Nanobody swaps against a DUF3368 protein

The target is a DUF3368 domain-containing protein from Thermodesulfobacteriales.

Target sequence: MPEKFVVNASPLIILGKINQLHLLPSLADELVVPYGVFKEILAGSPGDPAREWLNGPGKAFVKEIGPLEPEVLKWDLGLGETEVLTFAYRNRDFIALLDDRAARKCAKTLDIKTKGTLAILVLARKRKLLPDITTVLDRIEQAGFYVSPSLLKAVKRLASE

Starting nanobody, numbered sequentially along the chain: QVQLVESGGGLVQAGGSLRLSCAASGRTFSLYDMGWFRQAPGKEREFVAAISWSGGSTYYADSVKGRFTISRDNAKNTVYLQMNSLKPEDTAVYYCAATRNDFFEAGGGSDDYWGQGTQVTVSS

A model of the two together, with the target as the first chain:
């Protein structure tokens, strides 16, 4: 039942912008932020909520990953995605939190478990960590992220089950 | 890197038609959802239409349903917007966008690509 997550930059940035970063340690027994992901977010805009979180409570989750996995390197992904998938490849009980379709395709090929940002929100709603899904989806759009109407409908349906 | 170049904009009378094209350069075009957004002067950029990476799903803003059709040709790395029954309120700069995520970032995030836009002007 408790989850183990290794997380890429995109879910951290989005959850930060909708003020829901607390969901990750609430859902997870163990949370890993690869050092490459940490550096990527620190290079971003000052005041970005994910950056602030990683300089504060999120710092405790930062881990150096070590040598990159050759099976992942074949996919020519970004450093953060490569470290996430390297860690998850070597630690099969972890779920890789990734939004990029190429990274998720790599994970599927290597039998790595994944969830995207919207799937995290569905899980959080089912665990009653969110009062409703519609408010956070509205915050995503207000933060400048457009999600297709059919995907929004599917997310709302899954969150109600 | 993916570059997106829109074409096909112009001046047209109300009731007329235009076909916009968006040519994508770069590898792995077939991994991208493609979309059209538009921005009228003094207004926020708004969603118009999107098509999934496989071409199996299309979506439209309510204001354009039944008049606009999005399509893609993965062999040519091109996405199209057929605009029929044009109205003066369709006047805007139209932007092509590409994402490998489940969402587009309207401000042009690092994982998304946006074209420079093509002007569409519909006279009454």
């Amino acid at each position: 039942m408790p989850e183990k997550f290794v997380v890429n930059a995109s879910p951290l940035i989005i959850l930060g912008k909708i003020n829901q970063l607390h969901l990750l340690p609430s859902l997870a027994d163990e949370l890993v932020v690869p050092y490459g992901v940490f550096k990527e977010i620190l290079a971003g805009s000052p005041g970005d909520p994910a950056r602030e979180w990683l300089n504060g409570p999120g710092k405790a989750f930062v881990k150096e990953i070590g040598p990159l996995e050759p099976e992942v390197l074949k996919w020519d992904l970004g450093l953060g995605e490569t470290e996430v998938l390297t860690f998850a490849y070597r630690n099969r009980d972890f779920i890789a939190l990734l939004d990029d379709r190429a990274a998720r395709k790599c994970a599927k090929t290597l039998d790595i478990k994944t969830k995207g940002t919207l799937a995290i929100l569905v899980l959080a709603r089912k665990r009653k960590l969110l009062p409703d899904i519609t408010t956070v989806l509205d915050r995503i759009e207000q933060a400048g992220f457009y999600v297709s109407p059919s995907l929004l409908k599917a997310v709302k349906r899954l969150a109600s089950e | 890197q993916v570059q997106l170049v829109e074409s096909g904009g112009g001046l047209v009378q109300a009731g007329g038609s235009l076909r916009l094209s968006c040519a994508a350069s770069g590898r792995t075009f077939s991994l991208y959802d493609m979309g059209w957004f538009r921005q009228a002067p003094g207004k926020e950029r708004e969603f118009v239409a999107a098509i999934s990476w496989s071409g199996g799903s299309t979506y439209y803003a309510d204001s354009v349903k039944g008049r606009f059709t999005i399509s893609r040709d993965n062999a040519k790395n091109t996405v199209y917007l057929q605009m029929n029954s044009l109205k003066p309120e369709d006047t805007a700069v139209y932007y092509c966008a590409a994402t490998r995520n489940d969402f587009f970032e309207a401000g042009g995030g690092s994982d998304d690509y946006w074209g420079q836009g093509t002007q569409v002007t519909v006279s009454s």

Every structure and binding outcome here is computed, not measured.

Q: The first trial makes Y32F/F104H in the starting template. Binder Y32 grazes target R101, while F104 rests on target Y146 and shares a backbone hydrogen bond with it. Which word fits the predicted binding: stronger or weaker?

A: Weaker, so the template stays. Both positions keep their contacts, but binder F47 leaves target Y146. Histidine may support that aromatic cluster less well, though neither swap is tested alone.

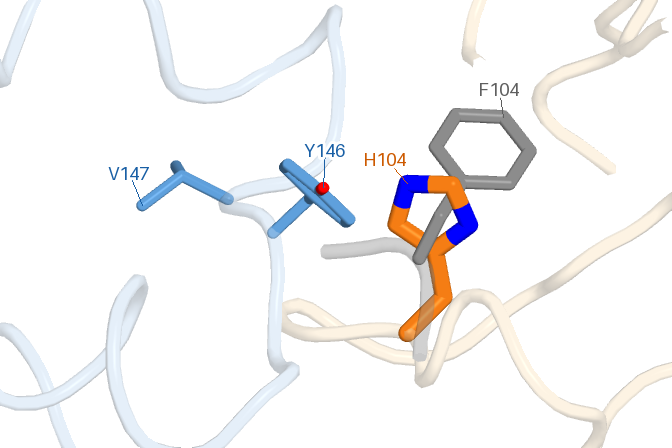
F104H beside target Y146 and V147, with the old side chain gray, the new one orange and target residues blue. Only one of the repeated predictions is pictured each time, with dashes for its possible hydrogen bonds; some don't hold up in repeat predictions, and the text doesn't count them.

Q: Binder N101 touches target D99 and hydrogen-bonds to target D100 and R101. Is N101T expected to engage the target more strongly?

A: Yes, more strongly, and it joins the template. T101 loses the D100 bond, but binder D102 and F103 reach target L118, and F103 also meets target T117. The branched threonine may help seat the CDR3 loop.

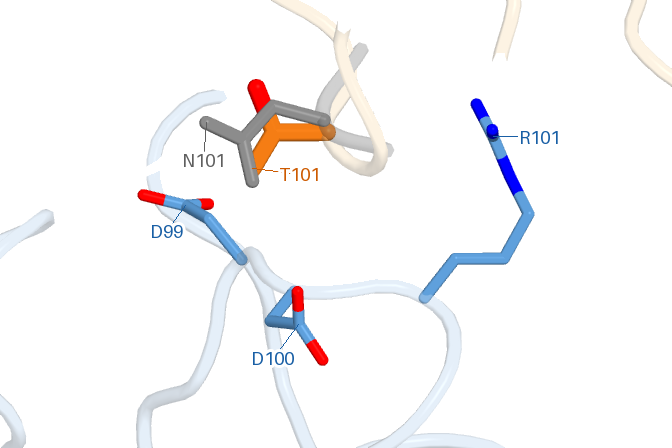
N101T beside target D99, D100 and R101.

Q: Binder A106 touches target G144 and bonds to its backbone; S110 has no lasting contact. Does A106W/S110G reduce predicted affinity?

A: Yes, it seems to decrease. Contacts at both positions are unchanged, but binder E105 loses its salt bridge to target K17. Tryptophan's bulk or glycine's flexibility could unsettle the loop.

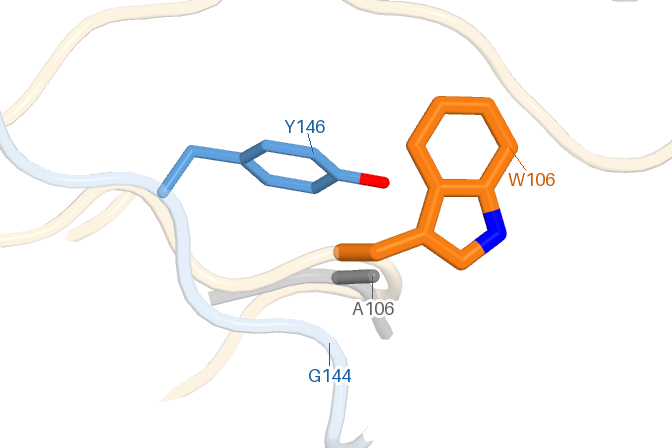
A106W beside target G144 and Y146.

Q: Binder L31 bonds through its backbone to target R101, which W53 leans against. Is L31W/W53G modelled as stronger or weaker than the template?

A: Neither, about on par, so it is not kept. W31 lies against target R101, A102 and K105, while G53 loses contact. The gain and loss may cancel.

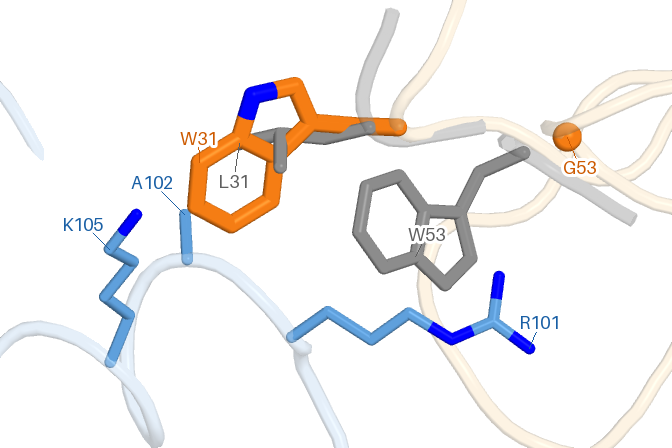
L31W/W53G beside target R101, A102 and K105.

Q: Binder E105 forms a salt bridge with target K17 and touches target F145; S110 has no steady partner. Is E105Y/S110L predicted to bind more tightly or more loosely?

A: Far more tightly, and it becomes the template. Y105 lies against target K17, G144 and F145, and L110 against target S10, I13, I14 and F145. Burying this largely hydrophobic patch probably outweighs the lost salt bridge, though the credit cannot be divided.

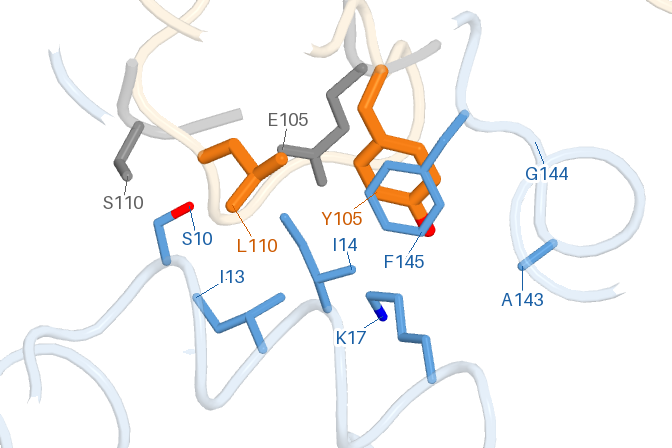
E105Y/S110L beside target S10, I13, I14, K17 and F145.

Q: Binder L110 sits among target S10, I13, I14 and F145. How does L110F affect the computed favourability of binding?

A: It goes down sharply. The variant cannot be placed reliably on the target, so its contacts are unknown. A rigid ring may be too large here.

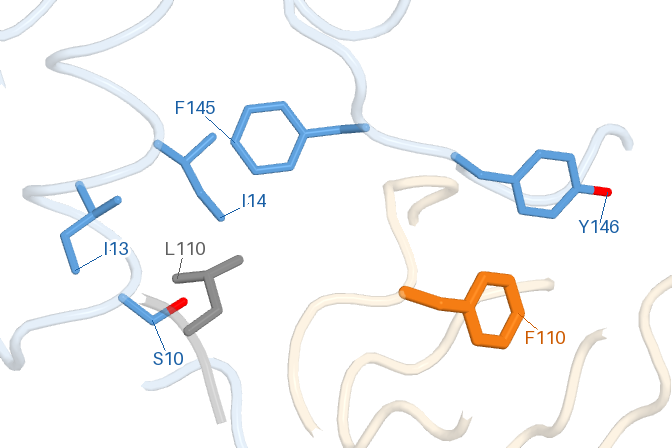
L110F laid onto the template's pose, beside target S10, I13, I14 and F145.

Q: Binder L31 holds target R101 through a backbone hydrogen bond. Which word fits the modelled binding of L31F: stronger or weaker?

A: Neither; about equal, so leucine stays. F31 keeps the bond and touches target K105, but covering that flexible lysine apparently adds little.

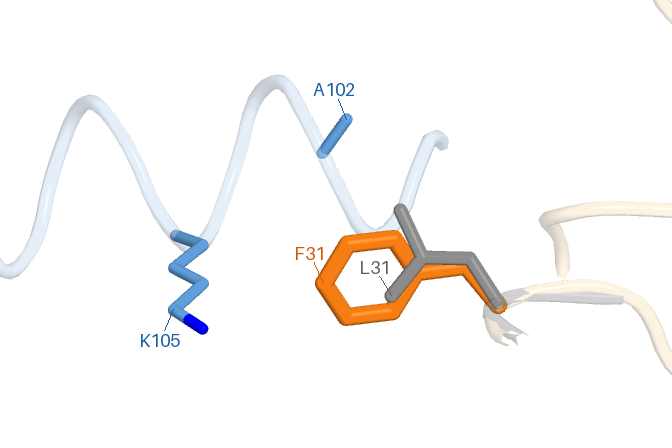
L31F beside target A102 and K105.

Q: Binder R100 forms a salt bridge with target D100 and a backbone bond with target R101; binder Y105 covers target K17, G144 and F145. Is R100Y/Y105G expected to engage more strongly?

A: No, far less strongly, and no reliable bound arrangement emerges. Removing a charge pair and an aromatic contact could each do harm.

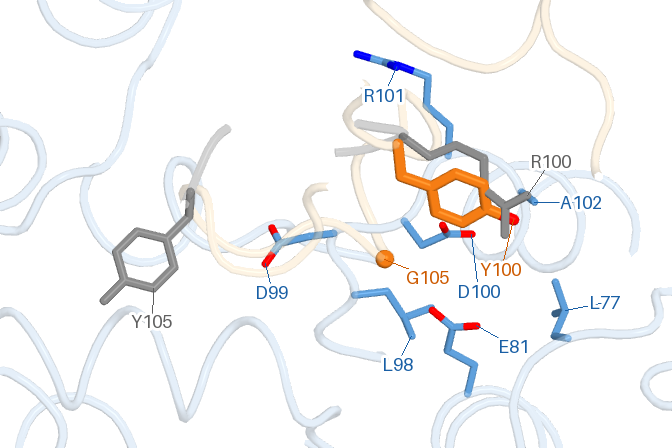
R100Y/Y105G laid onto the template's pose, with target E81, D99, D100 and R101.

Q: Binder T101 touches target D99, and L110 covers the patch around target I14. Does T101V/L110G reduce predicted affinity?

A: Yes, it seems to fall greatly. V101 still touches D99, but G110 leaves the patch and binder F103 loses target T117 and L118. Lost hydrophobic burial is a likely cause, and either swap may contribute.

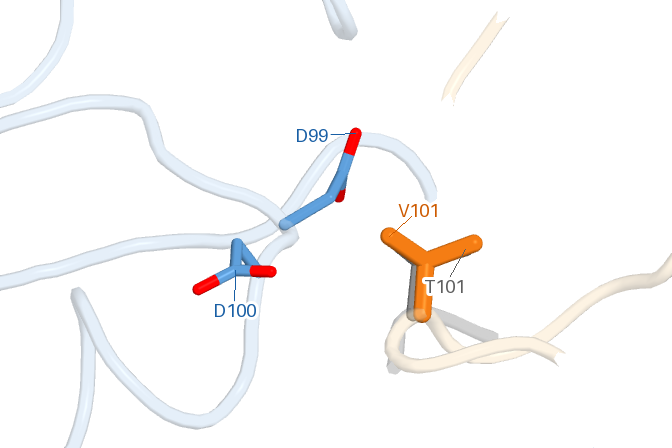
T101V beside target D99 and D100.

Q: Binder F103 nestles among target I14, T117, L118, F145 and V147, and F104 rests on target Y146. Is F103M/F104M modelled as stronger or weaker than the template?

A: Far weaker. M103 keeps most partners, trading T117 for target I140. M104 retains only its backbone bond to Y146, and binder F37 loses that tyrosine. Flat rings probably fit better than flexible chains at one or both positions.

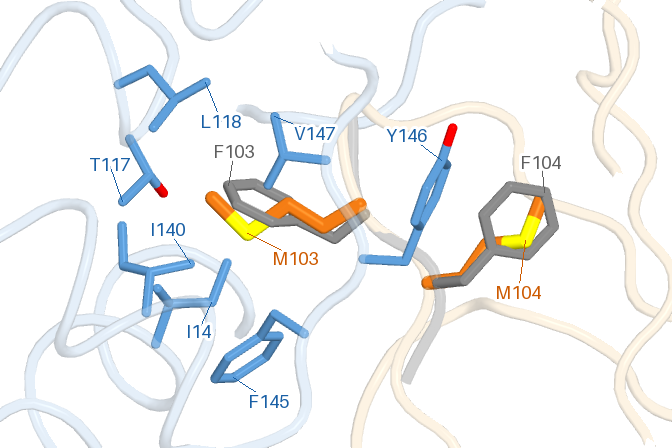
F103M/F104M beside target I14, L118, I140, F145 and Y146.

Q: Binder T99 only brushes target R101. Is T99E predicted to bind more tightly or more loosely?

A: Far more loosely. E99 gains a salt bridge to R101, but binder L31 and W53 lose their hold on that arginine, and L110 loses target I14. The new charge pair seems to disrupt a better arrangement.

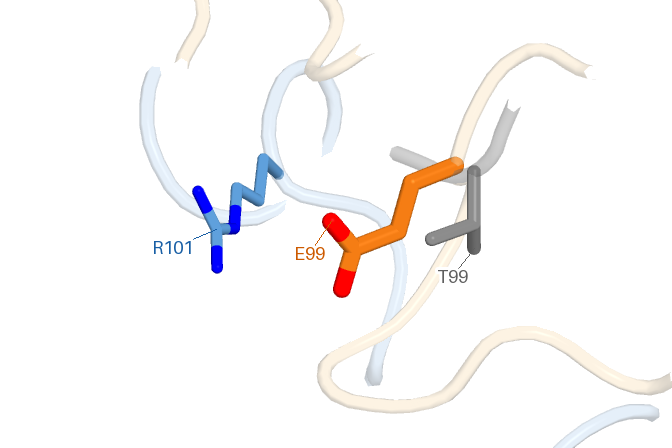
T99E beside target R101.

Q: Binder Y105 covers target K17, G144 and F145, while L110 covers target S10, I13, I14 and F145. How does Y105W/L110M affect the computed favourability of binding?

A: It goes down steeply. W105 keeps its partners and bonds to the backbone of target A143, but M110 loses S10 and I13. Methionine may fill the patch poorly, or tryptophan may crowd it.

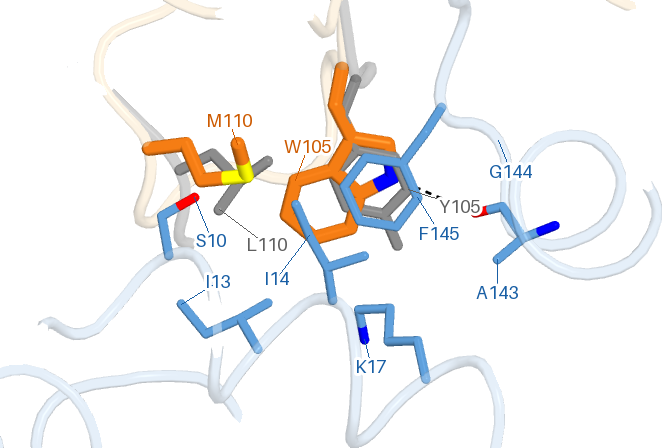
Y105W/L110M beside target S10, I13, K17, A143 and F145.

Q: Binder Y32 makes only glancing contact with target R101. Which word fits the predicted binding of Y32R: stronger or weaker?

A: Neither; about equal, and the template stays. R32 also just grazes R101, so this position probably matters little to the interface.

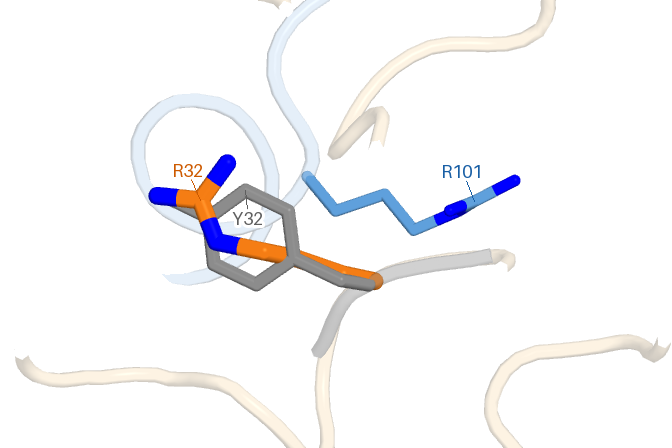
Y32R beside target R101.

Q: Binder A106 now lacks a steady contact, while L110 meets target S10, I13, I14 and F145. Is A106M/L110I expected to engage more strongly?

A: Yes, more strongly, and both swaps enter the template. M106 touches target G144 and restores the backbone bond there. I110 keeps I13 and F145, trading S10 and I14 for target K17. Either swap may improve the loop's fit.

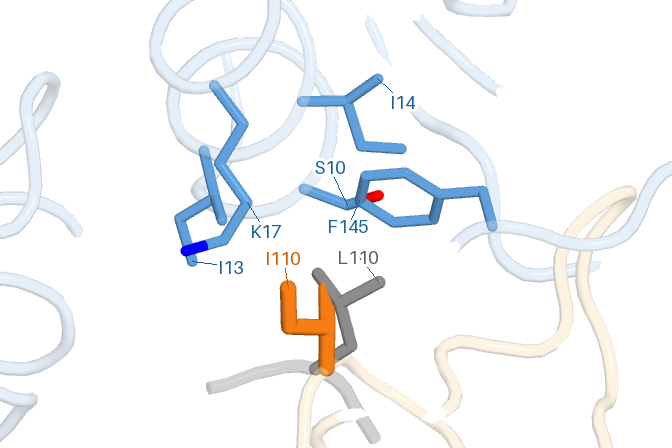
L110I beside target S10, I13, I14, K17 and F145.

Q: Binder R100 pairs with the charge of target D100, and both touches and hydrogen-bonds to target R101. Does R100Y alone reduce predicted affinity?

A: Yes, it seems to drop greatly. Y100 touches D100 and keeps the backbone bond, but the salt bridge is gone, and binder D111 now sits close to the similarly negative D100. This spot appears to need a positive charge.

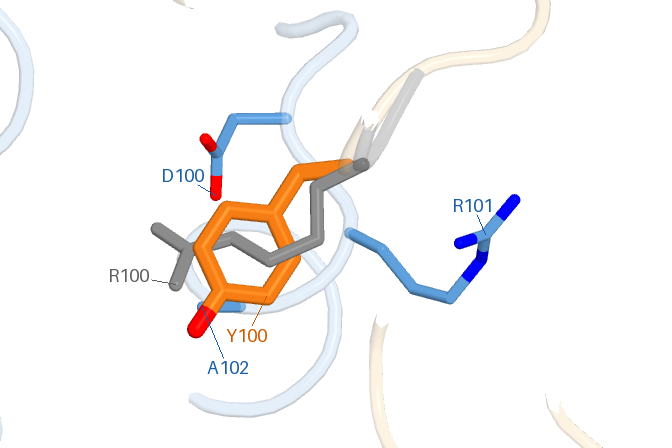
R100Y beside target D100, R101 and A102.

Q: Binder W53 leans on target R101, which binder T99 hardly reaches. Is W53Y/T99S modelled as stronger or weaker than the template?

A: Neither, about on par, so it is not kept. Y53 still rests on R101, and the S99 backbone bonds to it. One aromatic ring seems able to replace the other.

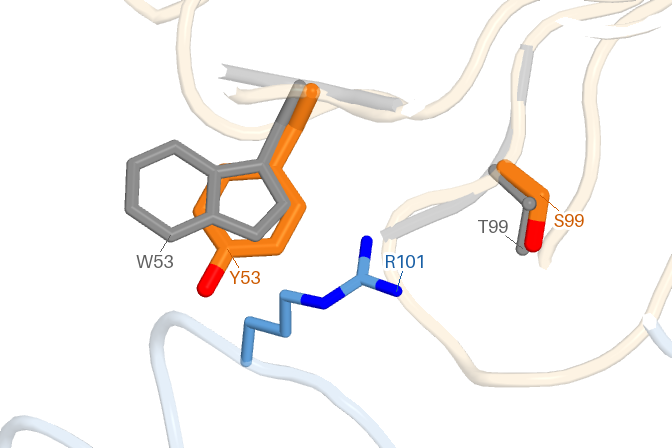
W53Y/T99S beside target R101.

The best design carries N101T/E105Y/A106M/S110I. Its interface is confidently modelled, and it is predicted to bind far better than the start.

Final sequence: QVQLVESGGGLVQAGGSLRLSCAASGRTFSLYDMGWFRQAPGKEREFVAAISWSGGSTYYADSVKGRFTISRDNAKNTVYLQMNSLKPEDTAVYYCAATRTDFFYMGGGIDDYWGQGTQVTVSS

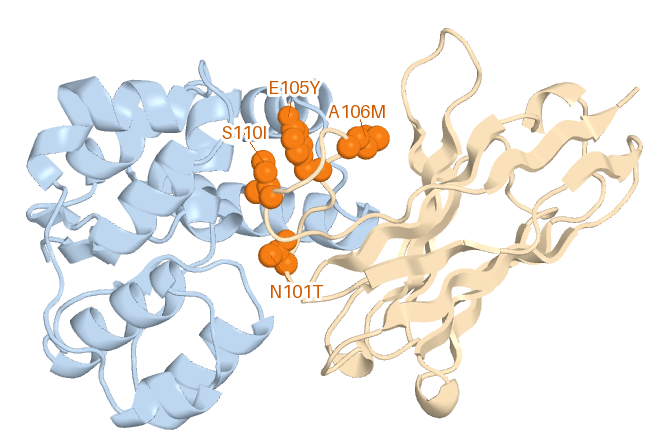
The final complex, with the target pale blue, the binder pale orange and side chains that differ from the start as orange spheres.

The predictions favor a CDR3 that covers the target's hydrophobic surface with well-fitted side chains. That means binder F103 among target I14, L118 and F145, and binder F104 on target Y146, supported by framework F37 and F47. They also favor tyrosine at binder 105 with leucine or isoleucine at 110, around target I13, K17 and F145. Threonine suits binder 101, while methionine at 106 is supported only alongside I110.

On the polar side, the predictions favor binder R100 against target D100, with binder L31, D33 and an aromatic residue at 53 around target R101. Larger side chains at binder 31 bring no clear gain. They argue against phenylalanine at binder 110, tyrosine at 100 and glutamate at 99. From paired swaps only, they also discourage glycine or methionine at 110 and replacing the phenylalanines at 103 and 104.